# Fitting a minibinder to a sugar transporter subunit

How can a small protein grip a surface that mixes greasy side chains with charged ones? Nonpolar groups need close-fitting cover, while polar groups need partners to replace the water they give up. Our target, PTS sugar transporter subunit IIB from Enterococcus cecorum, poses this problem at a largely helical site, and our binder has 85 residues.

Target sequence: MISLVVINREIFSEKDIQSWCSRYRIQRIIVFSNNINNNSVKKMSLKLHKPSDVKLNLIADSNLEYFLKKICFIDENLMLIFDDAVTMSRIIKEMNYKEKVFINDFLLTNKTINPYYSNSEIIDAIKTLLENNNNVIFKKNIYSSEVNVARYLCEGVK

Starting binder: MTDEEFKPISEERFAEGVRELFKEVPKQADSPEAIALQEEIVEKYKKGRNKRTLRKLAIRVAREFADMSPNAEEALKRLKEEFGL

In silico complex, binder last:
């Protein structure tokens, strides 16, 4: 069962990933990121930071279709990690997942989404998630305040 | 090897081994990220309080680095010897 969906473009600190896994009782982490798979230091960091009893799958684009057919048969509490909102919106829509998603993929300044740090593809991906009836929450880490992103996007685009 | 059979190598020997491993990472420069991870691994070893914790850390590091090598099985054997496993 998918228990947690998060965008995290930065390398998870040990404290952060362990806190996320503890709060949501995660048994398996699934990472959809070519950036991590192609960066030995980032891959090593994630493998060493996660809780030792939590399983890890790093999914490259070449294995994506195969894994999406298998994910519904995984009887574990799953954490899905994406490195960008575009990839997340595509996969979340394909899975027909309707629950809360967390993102930290852009700088939130003065309670608005700062478009200088967010390109049009990221904004369009967030709109796709909102159209998919996802609750999209900006949250830098497990300790940060939560910001409902729809509130800020809907002011300019409905 | 069991946790009871593991005789921890010194912090200095472990730190040296980790440093040599990072020289072998493909496309690794002396990036700030690589240096920070290296220091983090060594600090975990220094803070380890028992043979089981030290053995588990050494095994994790050896396995993850071996998996990045073209010949993972040979690399794992070498790294196990380096870490006293």
């Amino acid at each position: 069962m998918i228990s947690l969906v998060v965008i995290n473009r930065e390398i998870f600190s040990e404290k952060d990933i362990q806190s996320w896994c503890s709060r949501y009782r995660i048994q398996r982490i699934i990472v959809f990121s070519n950036n991590i798979n192609n960066n030995s230091v980032k891959k090593m960091s994630l493998k060493l930071h996660k809780p030792s009893d939590v399983k890890l799958n790093l999914i490259a684009d070449s294995n994506l279709e195969y894994f999406l057919k298998k994910i519904c048969f995984i009887d574990e509490n799953l954490m899905l990690i994406f490195d960008d909102a575009v990839t997340m919106s595509r996969i979340i829509k394909e899975m027909n997942y309707k629950e809360k998603v967390f993102i930290n993929d852009f700088l939130l300044t003065n309670k608005t989404i700062n478009p200088y740090y967010s390109n049009s593809e990221i904004i369009d991906a967030i709109k796709t998630l909102l159209e998919n009836n996802n609750n999209v929450i900006f949250k830098k880490n497990i300790y940060s305040s939560e910001v409902n992103v729809a509130r800020y996007l809907c002011e300019g685009v409905k | 090897m069991t946790d009871e059979e593991f005789k921890p190598i010194s912090e200095e020997r472990f730190a040296e081994g980790v440093r040599e491993l990072f020289k072998e990472v493909p496309k690794q420069a002396d990036s700030p990220e690589a240096i920070a991870l290296q220091e983090e691994i060594v600090e975990k070893y220094k803070k380890g309080r028992n043979k089981r914790t030290l053995r588990k850390l050494a095994i994790r590091v050896a396995r993850e680095f071996a998996d990045m090598s073209p010949n993972a099985e040979e690399a794992l054997k070498r790294l196990k010897e380096e870490f006293g496993l």

All structures here, and all judgments of whether binding rises, falls or holds, are computed rather than measured.

Initially, binder L37, F65 and M68 gather around target M44, and binder I41 rests on target L48. Binder K44 and E64 form salt bridges with target E14 and K47, respectively. Each variant is compared with the parent sequence, meaning the best design so far.

## 1. Positions 11, 26 and 32

Changing E to D at position 11, P to L at position 26 and P to E at position 32 appears to improve predicted binding greatly. Positions 11 and 32 have no steady target contact before or after. Position 26, in the first helix, also starts without one, but its new leucine lies against target S40 and M44 and makes a backbone hydrogen bond to S40.

Leucine offers nonpolar bulk and, unlike proline, a backbone NH, so it plausibly suits this spot. Credit cannot be assigned, however, because the substitutions come together and the pose shifts. Binder Q28 gains a hydrogen bond to target N39, and binder F22 and L57 reach target V41 and L48, while binder R60 loses its bond to the target K47 backbone. All three substitutions enter the parent sequence.

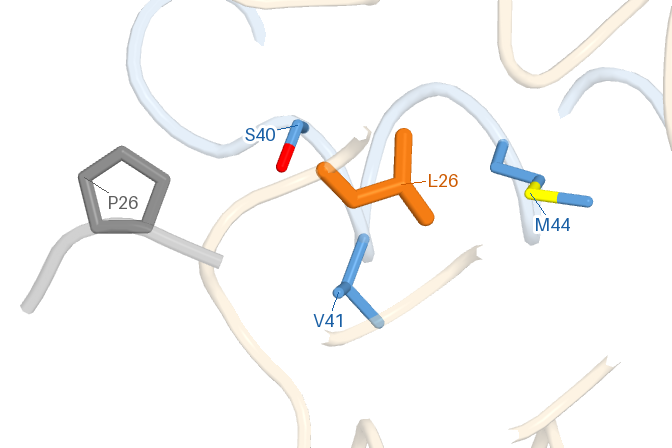
P to L at position 26 near target S40, V41 and M44, with the old binder laid onto the new pose (old side chain gray, new orange, target residues blue). The close-ups each come from a single predicted structure, whose polar contacts are dashed; a bond that most other predictions lack is treated as absent in the text.

## 2. Position 69

The predicted outcome of S to V at position 69 is a large loss of binding. This loop serine has no steady target contact, yet the variant cannot be placed reliably on the target. Contacts do not explain the loss; perhaps branched valine restricts the loop. Serine stays.

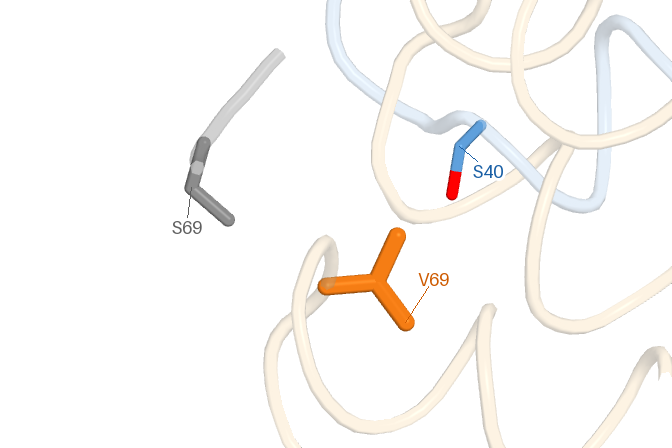
S to V at position 69 near target S40, overlaid on the parent's pose.

## 3. Position 28

For Q to H at position 28, the computed verdict is strongly unfavorable. The loop glutamine hydrogen-bonds to target N39 and leans on target V41, whereas histidine yields no dependable complex. A rigid ring may be unable to follow glutamine's flexible path, and the substitution is dropped.

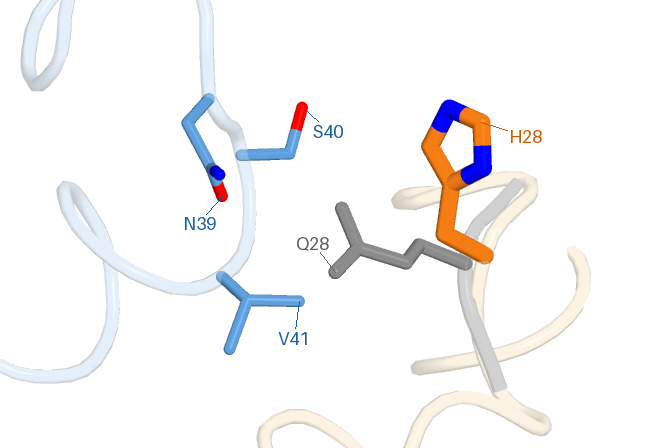
Q to H at position 28, with target N39, S40 and V41.

## 4. Positions 28, 42 and 50

With Q to D at position 28, V to T at position 42 and N to S at position 50, predicted affinity falls sharply. The binding geometry becomes uncertain, and the parent stands. Binder V42, in the second helix, and N50, in a loop, have no lasting target contacts to lose. Suspicion therefore falls on replacing Q28, though this variant cannot isolate it.

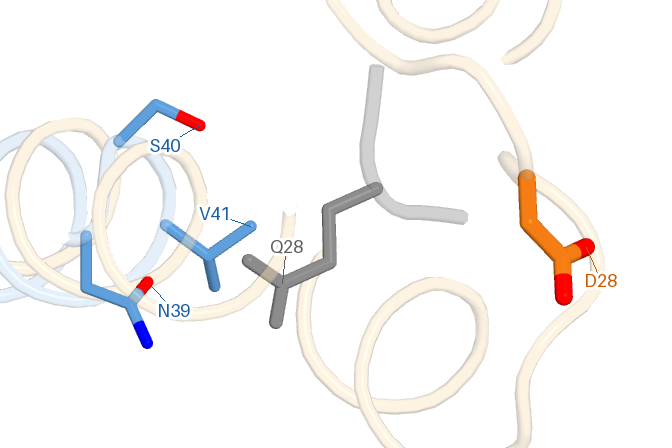
Q to D at position 28 beside target N39, S40 and V41, overlaid on the parent's pose.

## 5. Positions 40, 58 and 65

Together, E to D at position 40, A to F at position 58 and F to H at position 65 seem to hurt modelled binding badly. In the second helix, the shorter D40 keeps the hydrogen bond to target H49 but stops packing against it, and remains near the like charge of target E14. In the third helix, binder A58 only grazes target M44, and F58 merely brushes M44 and L48.

Binder H65 retains phenylalanine's contacts with target K43, M44 and K47 but loses target L58. The hydrogen bonds from binder L26 and Q28 also disappear. Poorer packing may contribute, but no single substitution can be blamed, and none is kept.

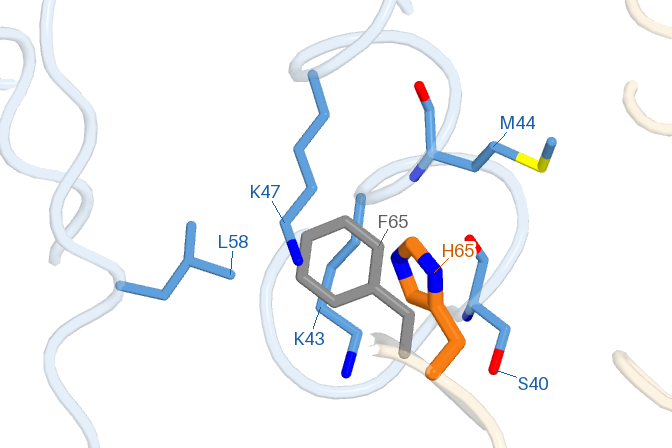
F to H at position 65, with target S40, K43, M44, K47 and L58.

## 6. Position 28

On its own, Q to D at position 28 appears to impair predicted binding severely, leaving no trustworthy pose. It is thus sufficient for a loss like that of variant 4. Aspartate is shorter than glutamine and charged, which may suit it poorly to lying on target V41 while reaching N39. Glutamine remains.

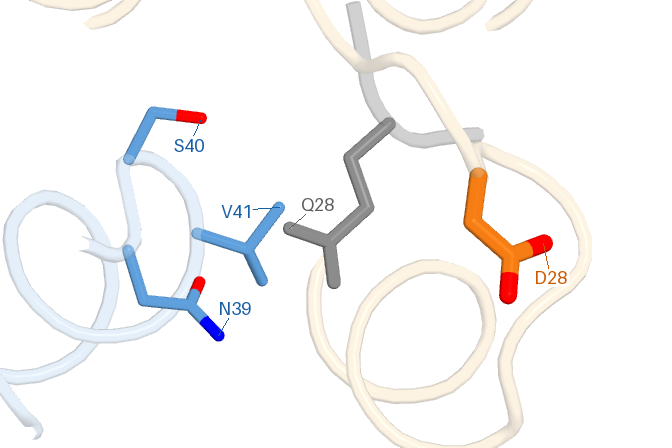
Q to D at position 28 on the parent's pose, with target N39, S40 and V41.

## 7. Positions 62, 64 and 65

The computed outcome of A to G at position 62, E to G at position 64 and F to I at position 65 is a major loss of binding. In the parent's third helix, A62 and F65 touch target M44, and E64 pairs with target K47. The variant has no convincing docked arrangement and is discarded. It removes a charge and an aromatic ring while adding helix-weakening glycines, any of which could matter.

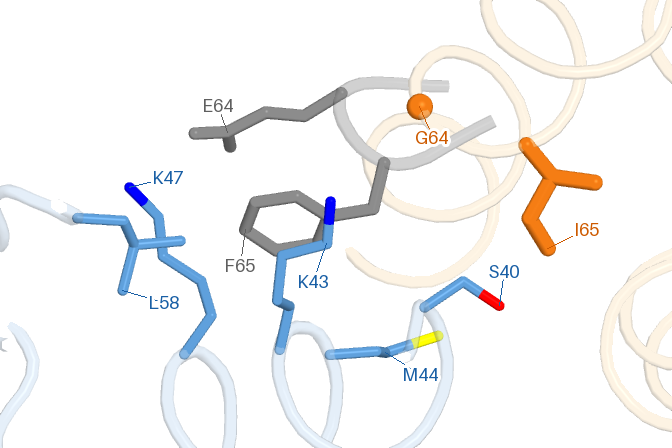
F to I at position 65 and E to G at position 64, overlaid on the parent's pose near target S40, K43, M44, K47 and L58.

## 8. Position 33

Looking at E to M at position 33, the predicted verdict is heavily unfavorable. This second-helix glutamate lies against target V41 and K42, and methionine leaves the pose unresolved. Methionine has comparable reach but no charge, suggesting that an acid suits the neighborhood of that lysine. E33 is retained.

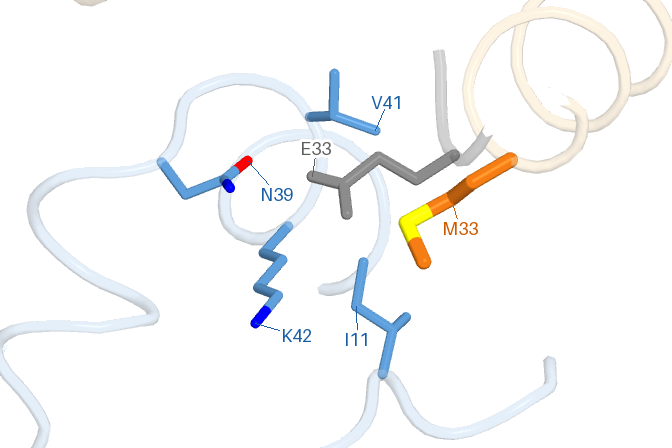
E to M at position 33, with target I11, N39, V41 and K42.

## 9. Position 34

With A to E at position 34, modelled affinity drops steeply. The alanine, also in the second helix, sits against target V41, and no credible complex emerges with glutamate. A larger, charged group probably fits badly against that nonpolar side chain, so alanine stays.

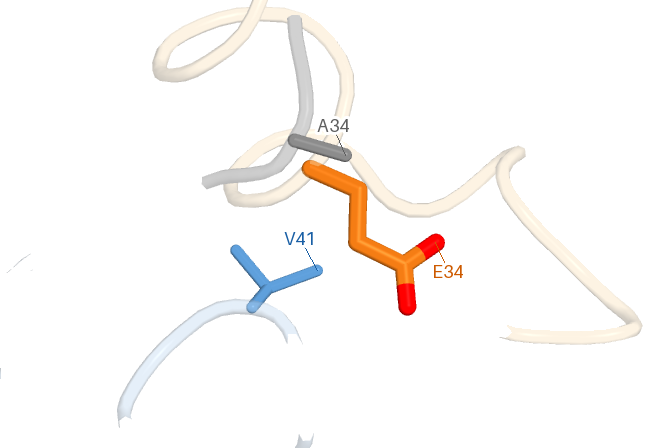
A to E at position 34, with target V41.

## 10. Position 28

Q to I at position 28 seems very harmful to predicted binding, and the binder finds no well-defined placement. Isoleucine could in principle cover target V41, but it branches near the backbone and has no polar tip for target N39. Nonpolar character apparently cannot replace glutamine, which is kept.

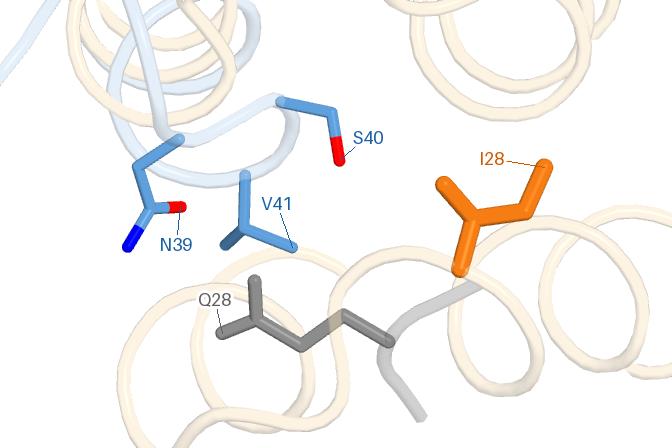
Q to I at position 28 near target N39, S40 and V41, overlaid on the parent's pose.

## 11. Position 62

A to L at position 62 appears to improve predicted binding. Curiously, the alanine touches target M44, while the leucine has no steady target contact. Elsewhere, binder L26 gains target V41, and binder R60 hydrogen-bonds to the backbone of target K47 and K50. Binder F22 and L57 lose contact with target M44 and L48, respectively, and Q28 loses its bond to target N39.

The benefit is presumably indirect: leucine may pack within the binder and adjust how its helices meet the target. L62 joins the parent sequence.

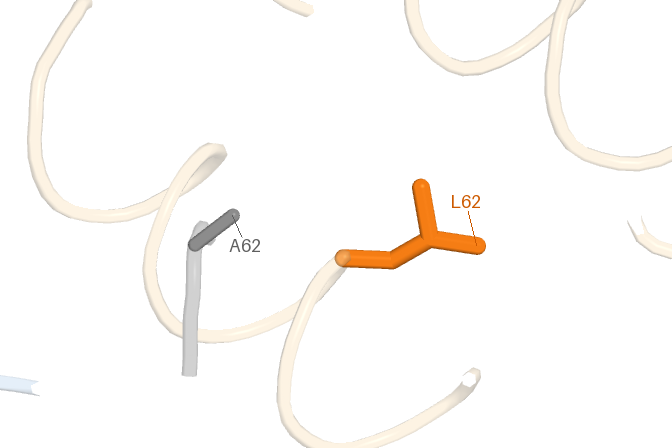
A to L at position 62, with the old binder laid onto the new pose and no target residue close enough to draw.

## 12. Positions 33, 44 and 65

The predicted outcome of E to K at position 33, K to I at position 44 and F to M at position 65 is much weaker binding. In the current parent, binder E33 bonds to target N39 and forms a salt bridge with target K42, binder K44 pairs with target E14, and F65 covers target M44. The variant, whose pose is unreliable, reverses one charge and removes another. That is a plausible cause, but it cannot be separated from losing the ring. The parent is unchanged.

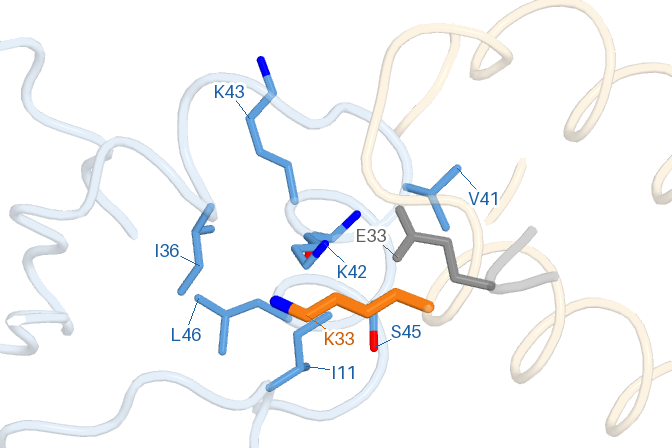
E to K at position 33, overlaid on the parent's pose near target I11, I36, V41, K42, K43, S45 and L46.

## 13. Position 67

For D to Q at position 67, the computed verdict is neutral. This third-helix residue trades a salt bridge with target K47 for a hydrogen bond to the same lysine, and binder R60 gains contact with target L48. A neutral polar partner seems adequate, perhaps because binder E64 already offers K47 a charge. With no clear gain, D67 stays.

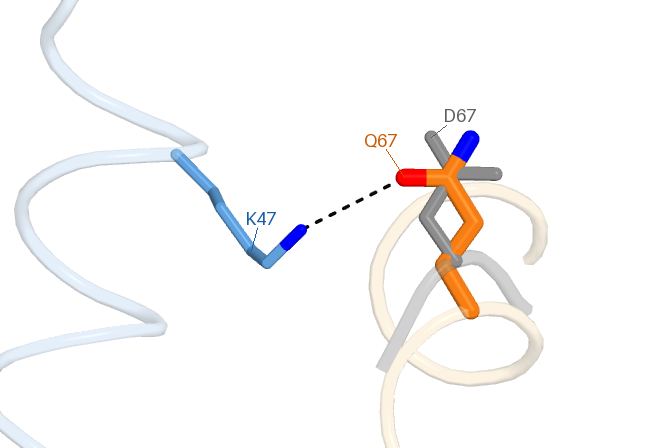
D to Q at position 67, with target K47.

## 14. Positions 28, 62 and 68

With Q to P at position 28, L to A at position 62 and M to F at position 68, expected affinity falls far, and no pose is well supported. The variant replaces the glutamine on target V41, undoes the leucine gained earlier, and puts a rigid ring where flexible methionine fits among target S40, K43, M44 and K47. Their effects cannot be disentangled, and none is carried forward.

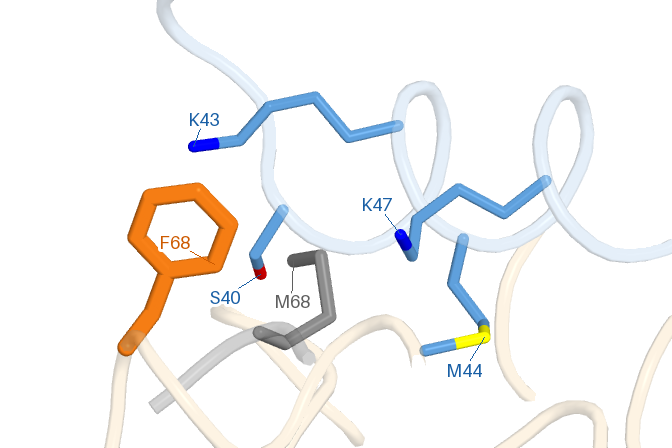
M to F at position 68, overlaid on the parent's pose near target S40, K43, M44 and K47.

## 15. Position 28

Q to H at position 28, now alongside L62, again seems to hurt predicted binding greatly, with no settled pose. In this parent, Q28 touches target V41 without bonding to N39, so that hydrogen bond cannot be the whole explanation. Glutamine's shape or its effect on the loop may matter more. It stays.

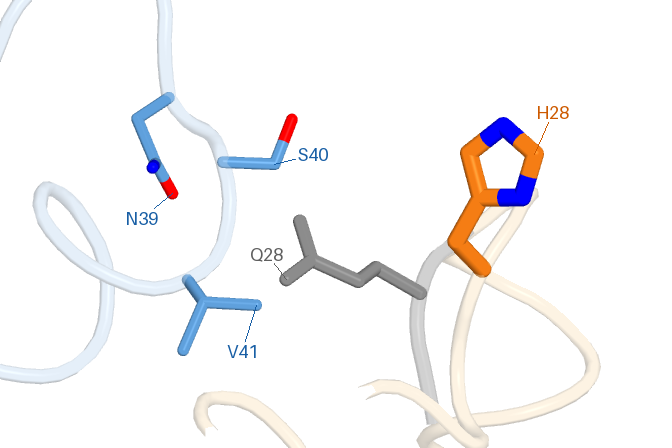
Q to H at position 28, with target N39, S40 and V41.

## 16. Position 65

F to I at position 65 appears to impair modelled binding markedly. Phenylalanine lies against target M44, whereas isoleucine leaves the binder's placement in doubt. Since both are hydrophobic, the broad aromatic face probably matters, consistent with the losses in variants carrying histidine or methionine here. F65 is retained.

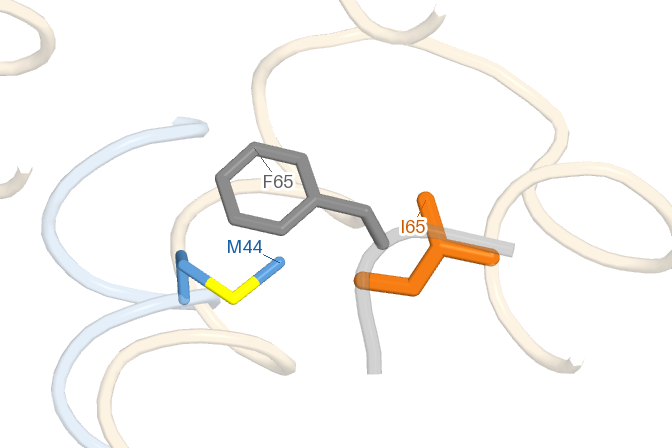
F to I at position 65 near target M44, overlaid on the parent's pose.

## What this target asks of a binder

The best design is variant 11, which differs from the start by D11, L26, E32 and L62. It is predicted to bind far better than the start, with a confidently modelled interface.

Final binder: MTDEEFKPISDERFAEGVRELFKEVLKQADSEEAIALQEEIVEKYKKGRNKRTLRKLAIRVLREFADMSPNAEEALKRLKEEFGL

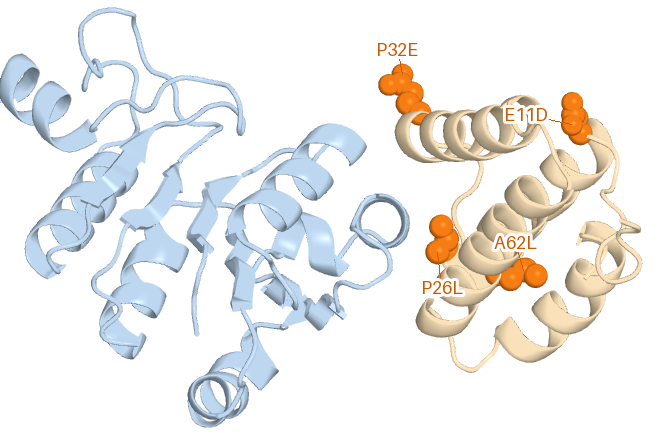
The final complex, with the target pale blue, the binder pale orange and side chains that differ from the start as orange spheres.

The predictions favor nonpolar cover for target M44, supplied by binder L26, L37, F65 and M68, with phenylalanine preferred at 65. Binder I41 covers target L48, although it and L37 are never varied. Around target V41, the favored arrangement is leucine at 26, glutamine at 28 and a small alanine at 34. Away from direct contact, leucine at 62 and serine at 69 are preferred.

Around this core, the modelled interface matches charges: binder E33 with target K42, binder K44 with target E14, and binder E64 and D67 with target K47. Glutamine serves about as well at 67. Binder E40 bonds to target H49, and binder R60 to the target backbone. Of these polar positions, only 33 and 67 are tested alone.

The predictions argue against replacing Q28, removing the acid at 33, putting a bulky acid at 34, or trading the ring at 65 for a branched aliphatic side chain.